# Substitutions in a minibinder for a Reichenbachiella SRPBCC domain-containing protein

The target is an SRPBCC domain-containing protein from Reichenbachiella sp.

Target sequence: MKAKQMEHPNKVYVNRKFNCSATQLFDWLIKPELIAQWFGPKDWSVENIQTDVKVGGQFSIELRRSDSRKFFLKGKYIEIKPPTNLVFSFHYIGLSPAPPDSMITIRFKQLAPNESQLFLTQEFESMPQDMATRIAAWQHMLETLGQLVQI

Starting minibinder: KTIKPLSVEVENTKEGKRYILTVKDNGETFLLFVQYYDKTGVFNAWAYDADTGKPSKYGEFPSAERKGDYIEVELYDEDLDLIVTVRFKKLNN

Computed backbone of the complex, before any changes:
Amino acid sequence: MKAKQMEHPNKVYVNRKFNCSATQLFDWLIKPELIAQWFGPKDWSVENIQTDVKVGGQFSIELRRSDSRKFFLKGKYIEIKPPTNLVFSFHYIGLSPAPPDSMITIRFKQLAPNESQLFLTQEFESMPQDMATRIAAWQHMLETLGQLVQI
Amino acid sequence: KTIKPLSVEVENTKEGKRYILTVKDNGETFLLFVQYYDKTGVFNAWAYDADTGKPSKYGEFPSAERKGDYIEVELYDEDLDLIVTVRFKKLNN
């Protein structure tokens, strides 16, 4: 095995089990009123969200911090197959430095009537400067989501 | 099911520590990498097929976490539609 072929990929991988059906979990990923409840790094909240949930449709999520700093998460839906597959491009706008553009692939697996598992890969176009923060942000958001779906 | 790797190597990286596991399951041998990040305390994991050098079927969705003195990596086996857990003891470099 060549060392270069085994280098750290430009990818974040996370997976997590949830106490809801795959159909319910899929809705939490596409419905703006649900996304607004869990999306964003610690100390940032969703101020505005616009979605056009169809293949080729665009989304924009405005995030704001208490000191009035803001950035956007924007993208385009590439694949929408409820309740199993969701793929979209993902762009960080207004951060300095901004993470590179990426593609997010999410697969959903029904494990039991009220148990599902989400598999997420974020593939960056280049290595982000702070991969640890990228991973931690997703784990935080998915932890928040996990607490919400239990309610 | 939980399986033990055939070998575990560790190296220091600028970001933390990287564990390199040789794993055999169902007649397949793959390399499983587990990166620990000191800054955030999180893991990333990925896998390569040992024979071809290409990403392993386990390489798309691995998830690693600390369980006491052990690290566990959950891998999705799409062919069998089940979770395979690779468990190994944390090593100091």
């Amino acid at each position: 095995m060549k060392a270069k072929q085994m280098e750290h990929p430009n990818k974040v991988y996370v997976n997590r089990k949830f106490n809801c059906s795959a159909t319910q979990l899929f809705d939490w990923l596409i419905k703006p009123e649900l996304i607004a409840q869990w999306f964003g790094p610690k100390d940032w909240s969703v101020e505005n969200i616009q979605t056009d949930v169809k293949v080729g449709g665009q989304f924009s999520i405005e995030l704001r911090r208490s000191d009035s700093r803001k950035f956007f998460l924007k993208g385009k839906y590439i694949e929408i197959k409820p309740p199993t597959n969701l793929v979209f491009s993902f762009h960080y706008i207004g951060l300095s430095p901004a993470p590179p553009d990426s593609m997010i692939t999410i697969r959903f697996k029904q494990l039991a009537p009220n148990e599902s598992q989400l598999f997420l890969t974020q593939e960056f176009e280049s290595m982000p400067q702070d991969m640890a923060t990228r991973i931690a942000a997703w784990q935080h958001m998915l932890e928040t989501l996990g607490q919400l779906v239990q309610i | 099911k939980t399986i033990k790797p055939l070998s575990v190597e560790v190296e220091n990286t600028k970001e933390g520590k990287r564990y390199i596991l040789t794993v055999k399951d169902n007649g397949e041998t793959f390399l499983l990498f587990v990166q620990y990040y000191d800054k955030t305390g999180v893991f990333n994991a990925w896998a390569y097929d040992a024979d071809t050098g290409k990403p392993s079927k386990y390489g798309e969705f691995p998830s690693a976490e600390r369980k006491g003195d052990y690290i566990e990596v959950e891998l999705y086996d799409e062919d069998l539609d089940l979770i395979v857990t690779v468990r190994f003891k944390k090593l100091n470099n």

All structures and binding effects here are model predictions, and experiments might show something different.

## Round 1: T40->S, N44->G, I83->T

This variant ranked worse than the start and had no reliable pose. Binder N44, on strand 4, had hydrogen-bonded to target H8 and the backbone of K11 and Y13, which glycine has no side chain to do. The other substitutions trimmed side chains that had met target A132 and A136 (T40) and Q117 and F119 (I83), so the cause was unclear.

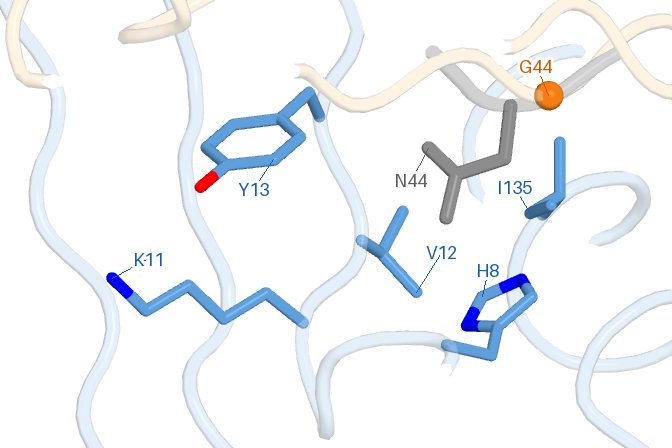
Binder N44->G near target H8, K11, Y13 and I135, with the old side chain gray, the new one orange and target residues blue. The close-ups each come from a single predicted structure, whose polar contacts are dashed; the text goes by what most predictions agree on, which may be fewer bonds.

## Round 2: Y37->Q, W46->S, A50->V

Predicted affinity fell sharply, and the complex could not be modelled confidently. Binder Y37 had hydrogen-bonded to target H8 and rested on helical M131, A132 and I135, while W46 had covered target H8 and P9. Losing both rings probably cost more than the change at A50, which had no stable contact.

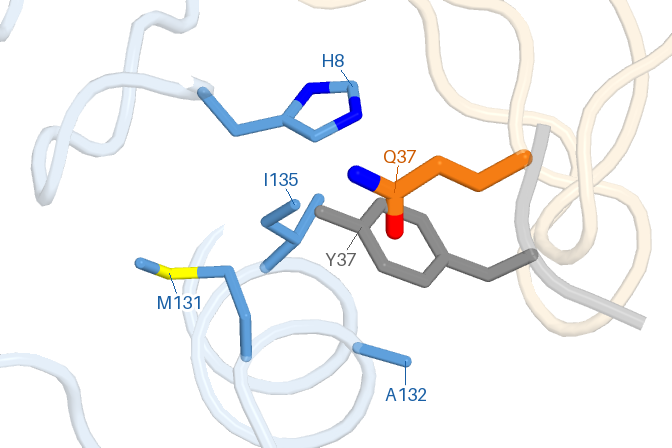
Binder Y37->Q beside target H8, M131, A132 and I135.

## Round 3: I3->V, L31->F, F61->S

The result ranked better and became the working design. On strand 3, the larger F31 reached target A3 as well as M6. On strand 5, S61 gave up target R107 and L120 but kept F119 and the backbone hydrogen bond to N15. Binder S63 gained a hydrogen bond to target N15, and binder W46 reached target Y13, suggesting a closer fit. V3 had no lasting contact.

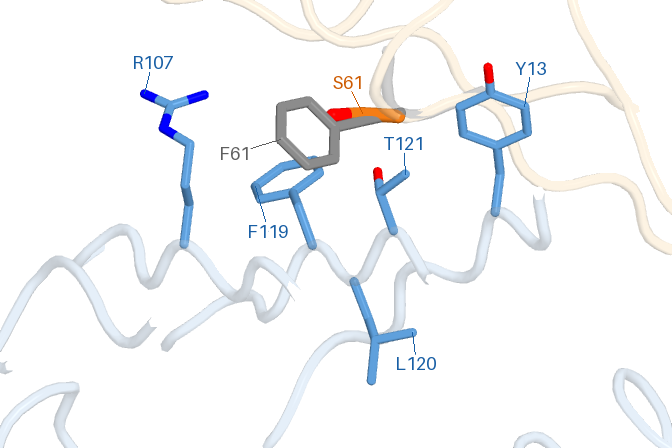
Binder F61->S with target Y13, R107, F119 and L120.

## Round 4: K4->E, F31->L, S61->F

Predicted affinity was lower than the working design's. Binder L31 only grazed target M6, and F61 spread over target T105, R107, F119 and L120 without the bond to N15. Position 4 stayed off the interface, so the reversions seemed the likelier cause.

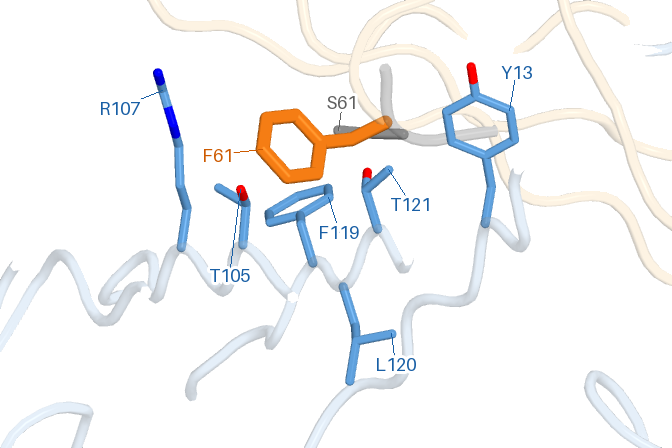
Binder S61->F among target T105, R107, F119 and L120.

## Round 5: E9->K, P62->V, S63->I

These were predicted to bind far worse, with no dependable pose. Binder E9 had formed a salt bridge with target K4. On strand 5, P62 had lain against target Y13, and S63 had touched V14 and hydrogen-bonded to N15. Isoleucine may have been too bulky there, but it was never tested alone.

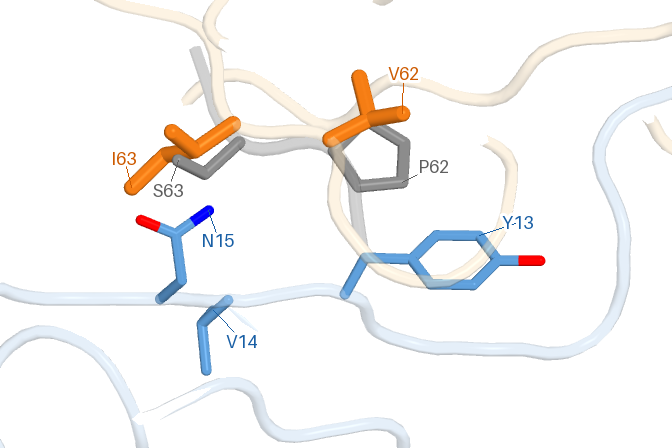
Binder P62->V and S63->I alongside target Y13, V14 and N15.

## Round 6: A50->D, P62->V

The pair ranked worse. Binder V62 only skimmed target Y13 and N15, where proline had sat against Y13, and neighboring S61 lost its backbone bond to target N15. D50, in a loop, brushed target M1 and apparently offered little in return.

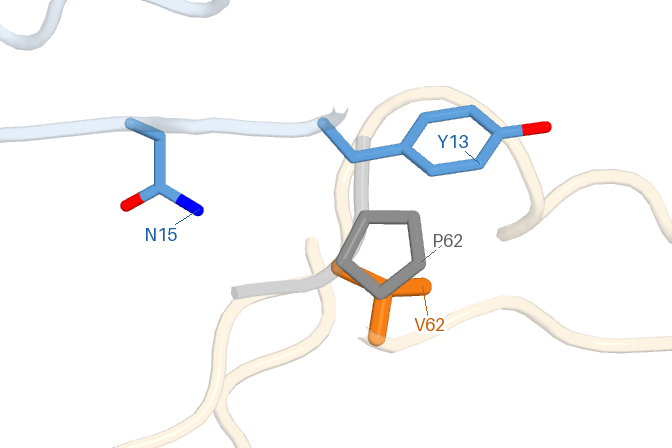
Binder P62->V next to target Y13 and N15.

## Round 7: F33->G, A45->L, Y48->E

Predicted affinity decreased. Binder G33 hardly reached target M6, whereas phenylalanine had covered A3 and M6. E48 kept M6 but traded a hydrogen bond to the target's E7 backbone for a salt bridge with K4. L45 remained marginal at target Y13. New polar contacts seemingly failed to offset the lost hydrophobic cover.

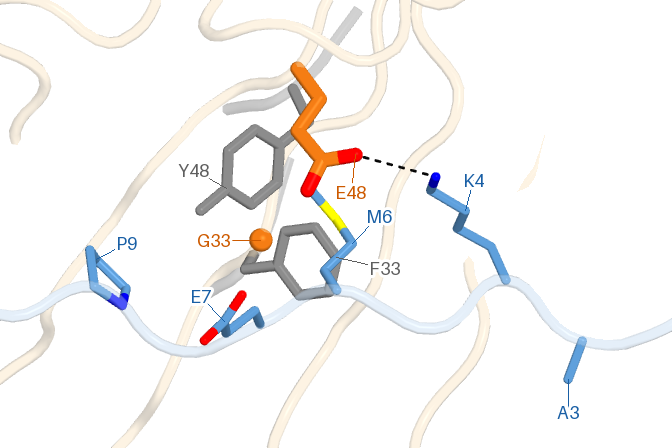
Binder Y48->E and F33->G around target A3, K4, M6 and E7.

## Round 8: W46->I, P62->M, D81->W

This combination ranked far worse, and its placement was uncertain. It removed the binder's W46 ring from target H8, P9 and Y13, replaced P62 beside target Y13, and took away the D81 charge that had paired with target K109. Any of these could have mattered.

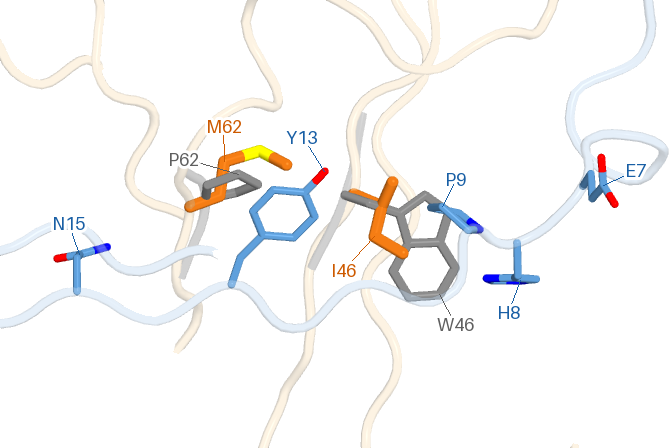
Binder W46->I and P62->M with target H8, P9 and Y13.

## Round 9: F33->M, P62->V

Predicted affinity was much lower, with no trustworthy pose. Binder F33 had contacted target A3 and M6, and P62 target Y13. Both replacements were still nonpolar, and the contacts did not explain so large a drop.

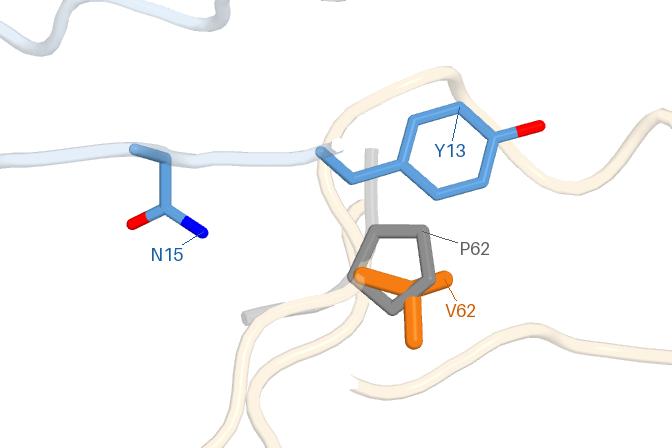
Binder P62->V by target Y13 and N15.

## Round 10: E9->K, Y37->W, I83->D

The variant ranked about the same and was not kept. Binder W37 still covered target H8, M131, A132 and I135 without tyrosine's hydrogen bond, suggesting that the ring mattered more than the hydroxyl. K9 lost the salt bridge to target K4, while D83 formed one with target K17.

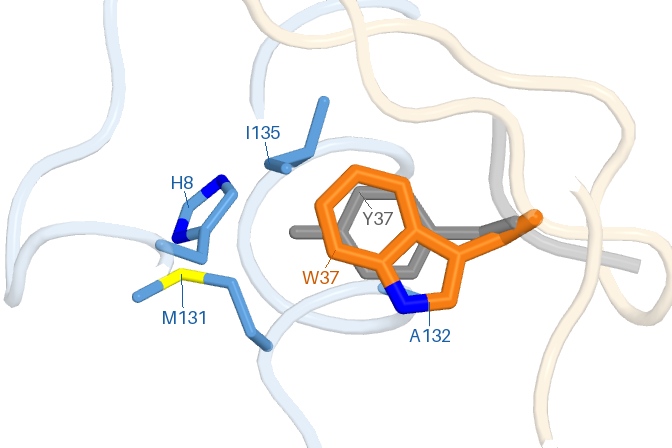
Binder Y37->W against target H8, M131, A132 and I135.

## Round 11: S61->L, D81->Y, I83->Q

Predicted affinity decreased steeply, and no convincing pose emerged. Binder S61 had met target N15 and F119, while I83 had only skirted Q117 and F119. As in round 8, an aromatic replaced binder D81, hinting that its salt bridge to target K109 was useful.

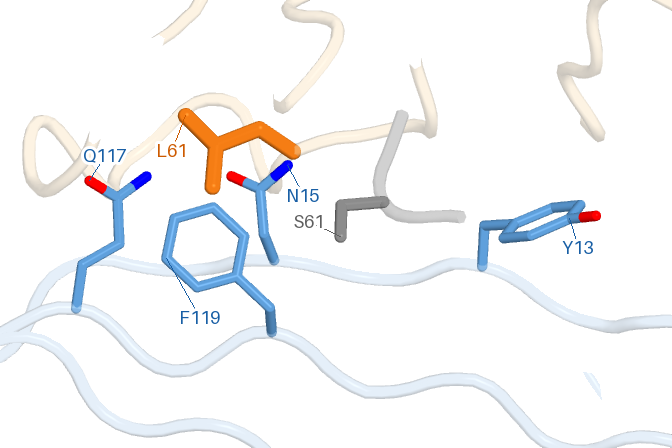
Binder S61->L, overlaid on the earlier design's pose, near target Y13, N15, Q117 and F119.

## Round 12: F31->D, P62->R, E74->K

This set was predicted to bind much worse and could not be placed reliably. Charges replaced binder F31, which had covered target A3 and M6, and P62, beside target Y13. Burying them would probably be costly. The charge reversal on strand 6 also replaced E74, which had hydrogen-bonded to target Q117.

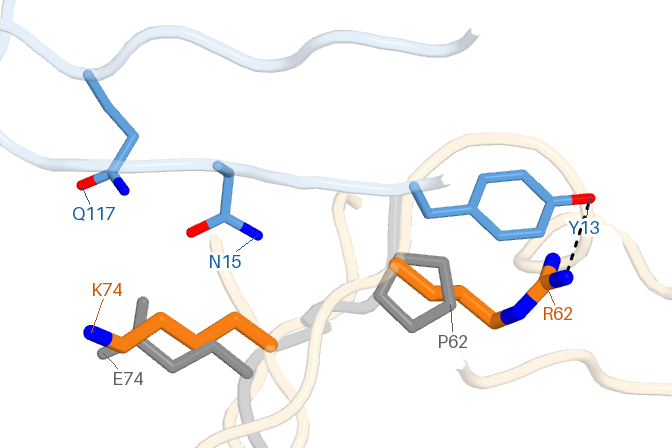
Binder P62->R and E74->K with target Y13, N15 and Q117.

## Round 13: E60->G, P62->V

Predicted affinity increased greatly, making this the working design. In the binder's loop, G60 lost the backbone hydrogen bond to target T121, and both G60 and V62 touched target Y13 only lightly. Elsewhere, binder Y76 gained a hydrogen bond to target Q117 and E78 a backbone bond to R107, although N44 and S61 lost bonds to target Y13 and N15.

Since V62 had also appeared in variants that ranked worse, glycine's flexibility may have let strand 5 settle differently. The contacts alone did not account for the size of the gain.

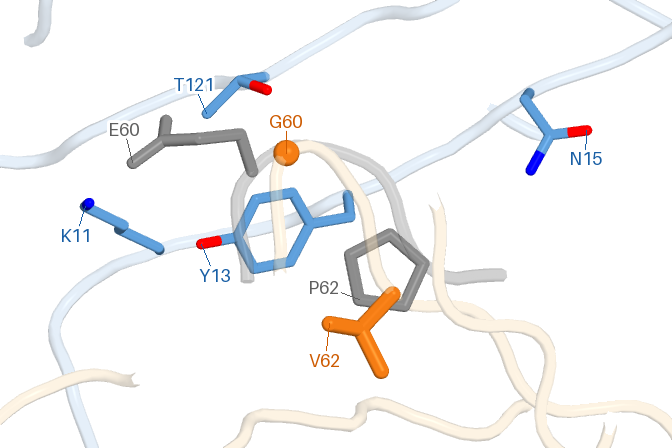
Binder E60->G and P62->V near target Y13, N15 and T121.

## Round 14: F33->M, N44->A, S63->V

These ranked better still and were carried forward. Binder M33 lay against target M6, which F33 had by then only grazed. V63 exchanged a hydrogen bond to target N15 for packing across Y13, V14 and N15, plausibly helped by valine's preference for strands. A44 lost the bond to the target's K11 backbone, but binder W46 picked it up, and S61 bonded to target N15.

M33 and V62 had ranked far worse together in round 9, so their value apparently depended on their surroundings.

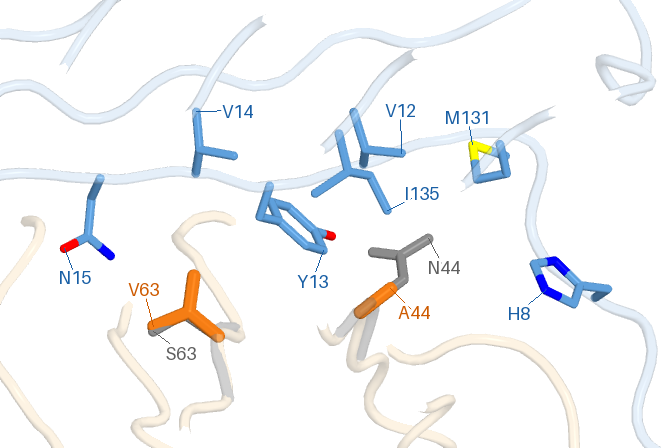
Binder N44->A and S63->V with target Y13, V14, N15 and I135.

## Round 15: F31->K, Y76->F, D79->G

Predicted affinity was essentially unchanged, and the working design stayed. Binder K31 kept target M6, presumably through its aliphatic stem, but lost K2. F76 retained target F119 without the hydrogen bond to Q117, which therefore looked dispensable. Loop position 79 remained peripheral to target R107 and K109.

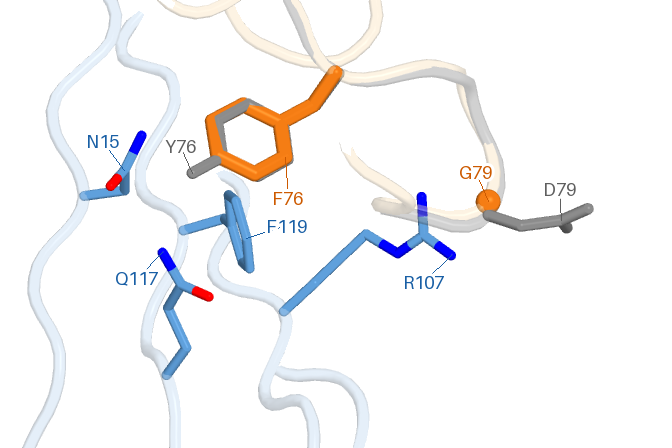
Binder Y76->F and D79->G near target R107, Q117 and F119.

## Round 16: F31->A, T40->V, S61->F

This variant ranked about level and was set aside. Binder A31 still touched target M6, and V40 matched threonine's contacts with A132 and A136. F61 lost the hydrogen bond to target N15 but spread across Y13, V14, N15, F119 and L120. Unlike round 4, this background seemed to accommodate the ring.

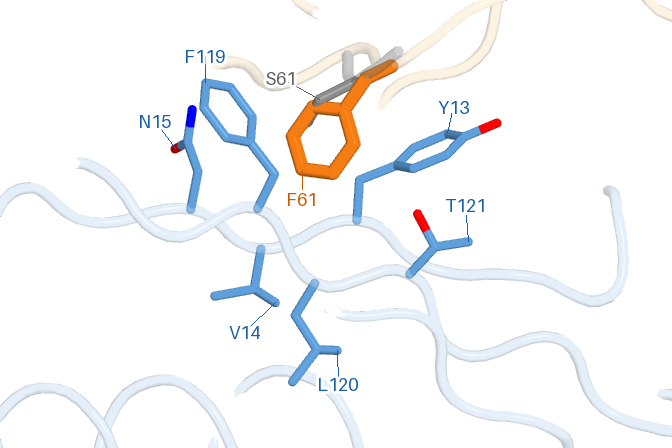
Binder S61->F among target Y13, V14, N15, F119 and L120.

## The resulting design

The best design came from round 14. It carried I3->V, L31->F, F33->M, N44->A, E60->G, F61->S, P62->V and S63->V, ranked far better than the start, and had a confidently modelled interface.

Final sequence: KTVKPLSVEVENTKEGKRYILTVKDNGETFFLMVQYYDKTGVFAAWAYDADTGKPSKYGGSVVAERKGDYIEVELYDEDLDLIVTVRFKKLNN

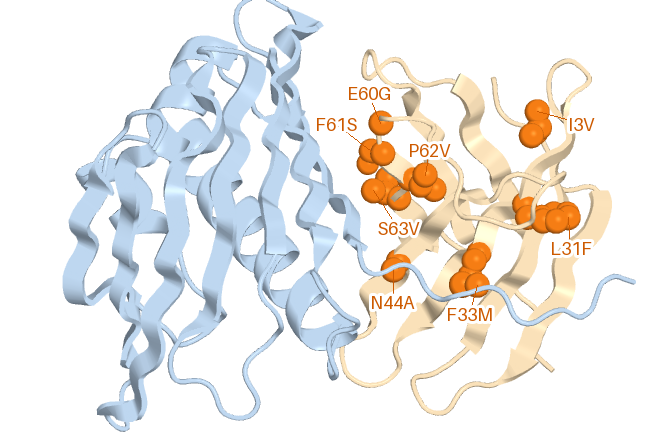
The whole final complex, with the target pale blue, the binder pale orange and side chains that differ from the start as orange spheres.

## What this target wants

The predictions favored aromatics at binder 37 (Y or W), against target M131, A132 and I135, and at 46 (W), against H8, P9 and Y13. Compact T40 and V42 covered more of the target helix. Target M6 suited a nonpolar surround from binder I20, M33 and Y48, with position 31 fairly tolerant in the final background.

Along target Y13 to N15, they favored the combination of binder G60, V62 and V63, with S or F at 61 and alanine sufficient at 44. An aromatic at binder 76 suited target F119. Salt bridges from binder K39 to target D130, and binder D81 to target K109, completed the interface.

The predictions argued against stripping the binder's rings at 37 and 46, replacing D81 with an aromatic, or putting a long side chain at 62. Every substitution came with others, so these preferences remain inferences that may shift with the surrounding sequence.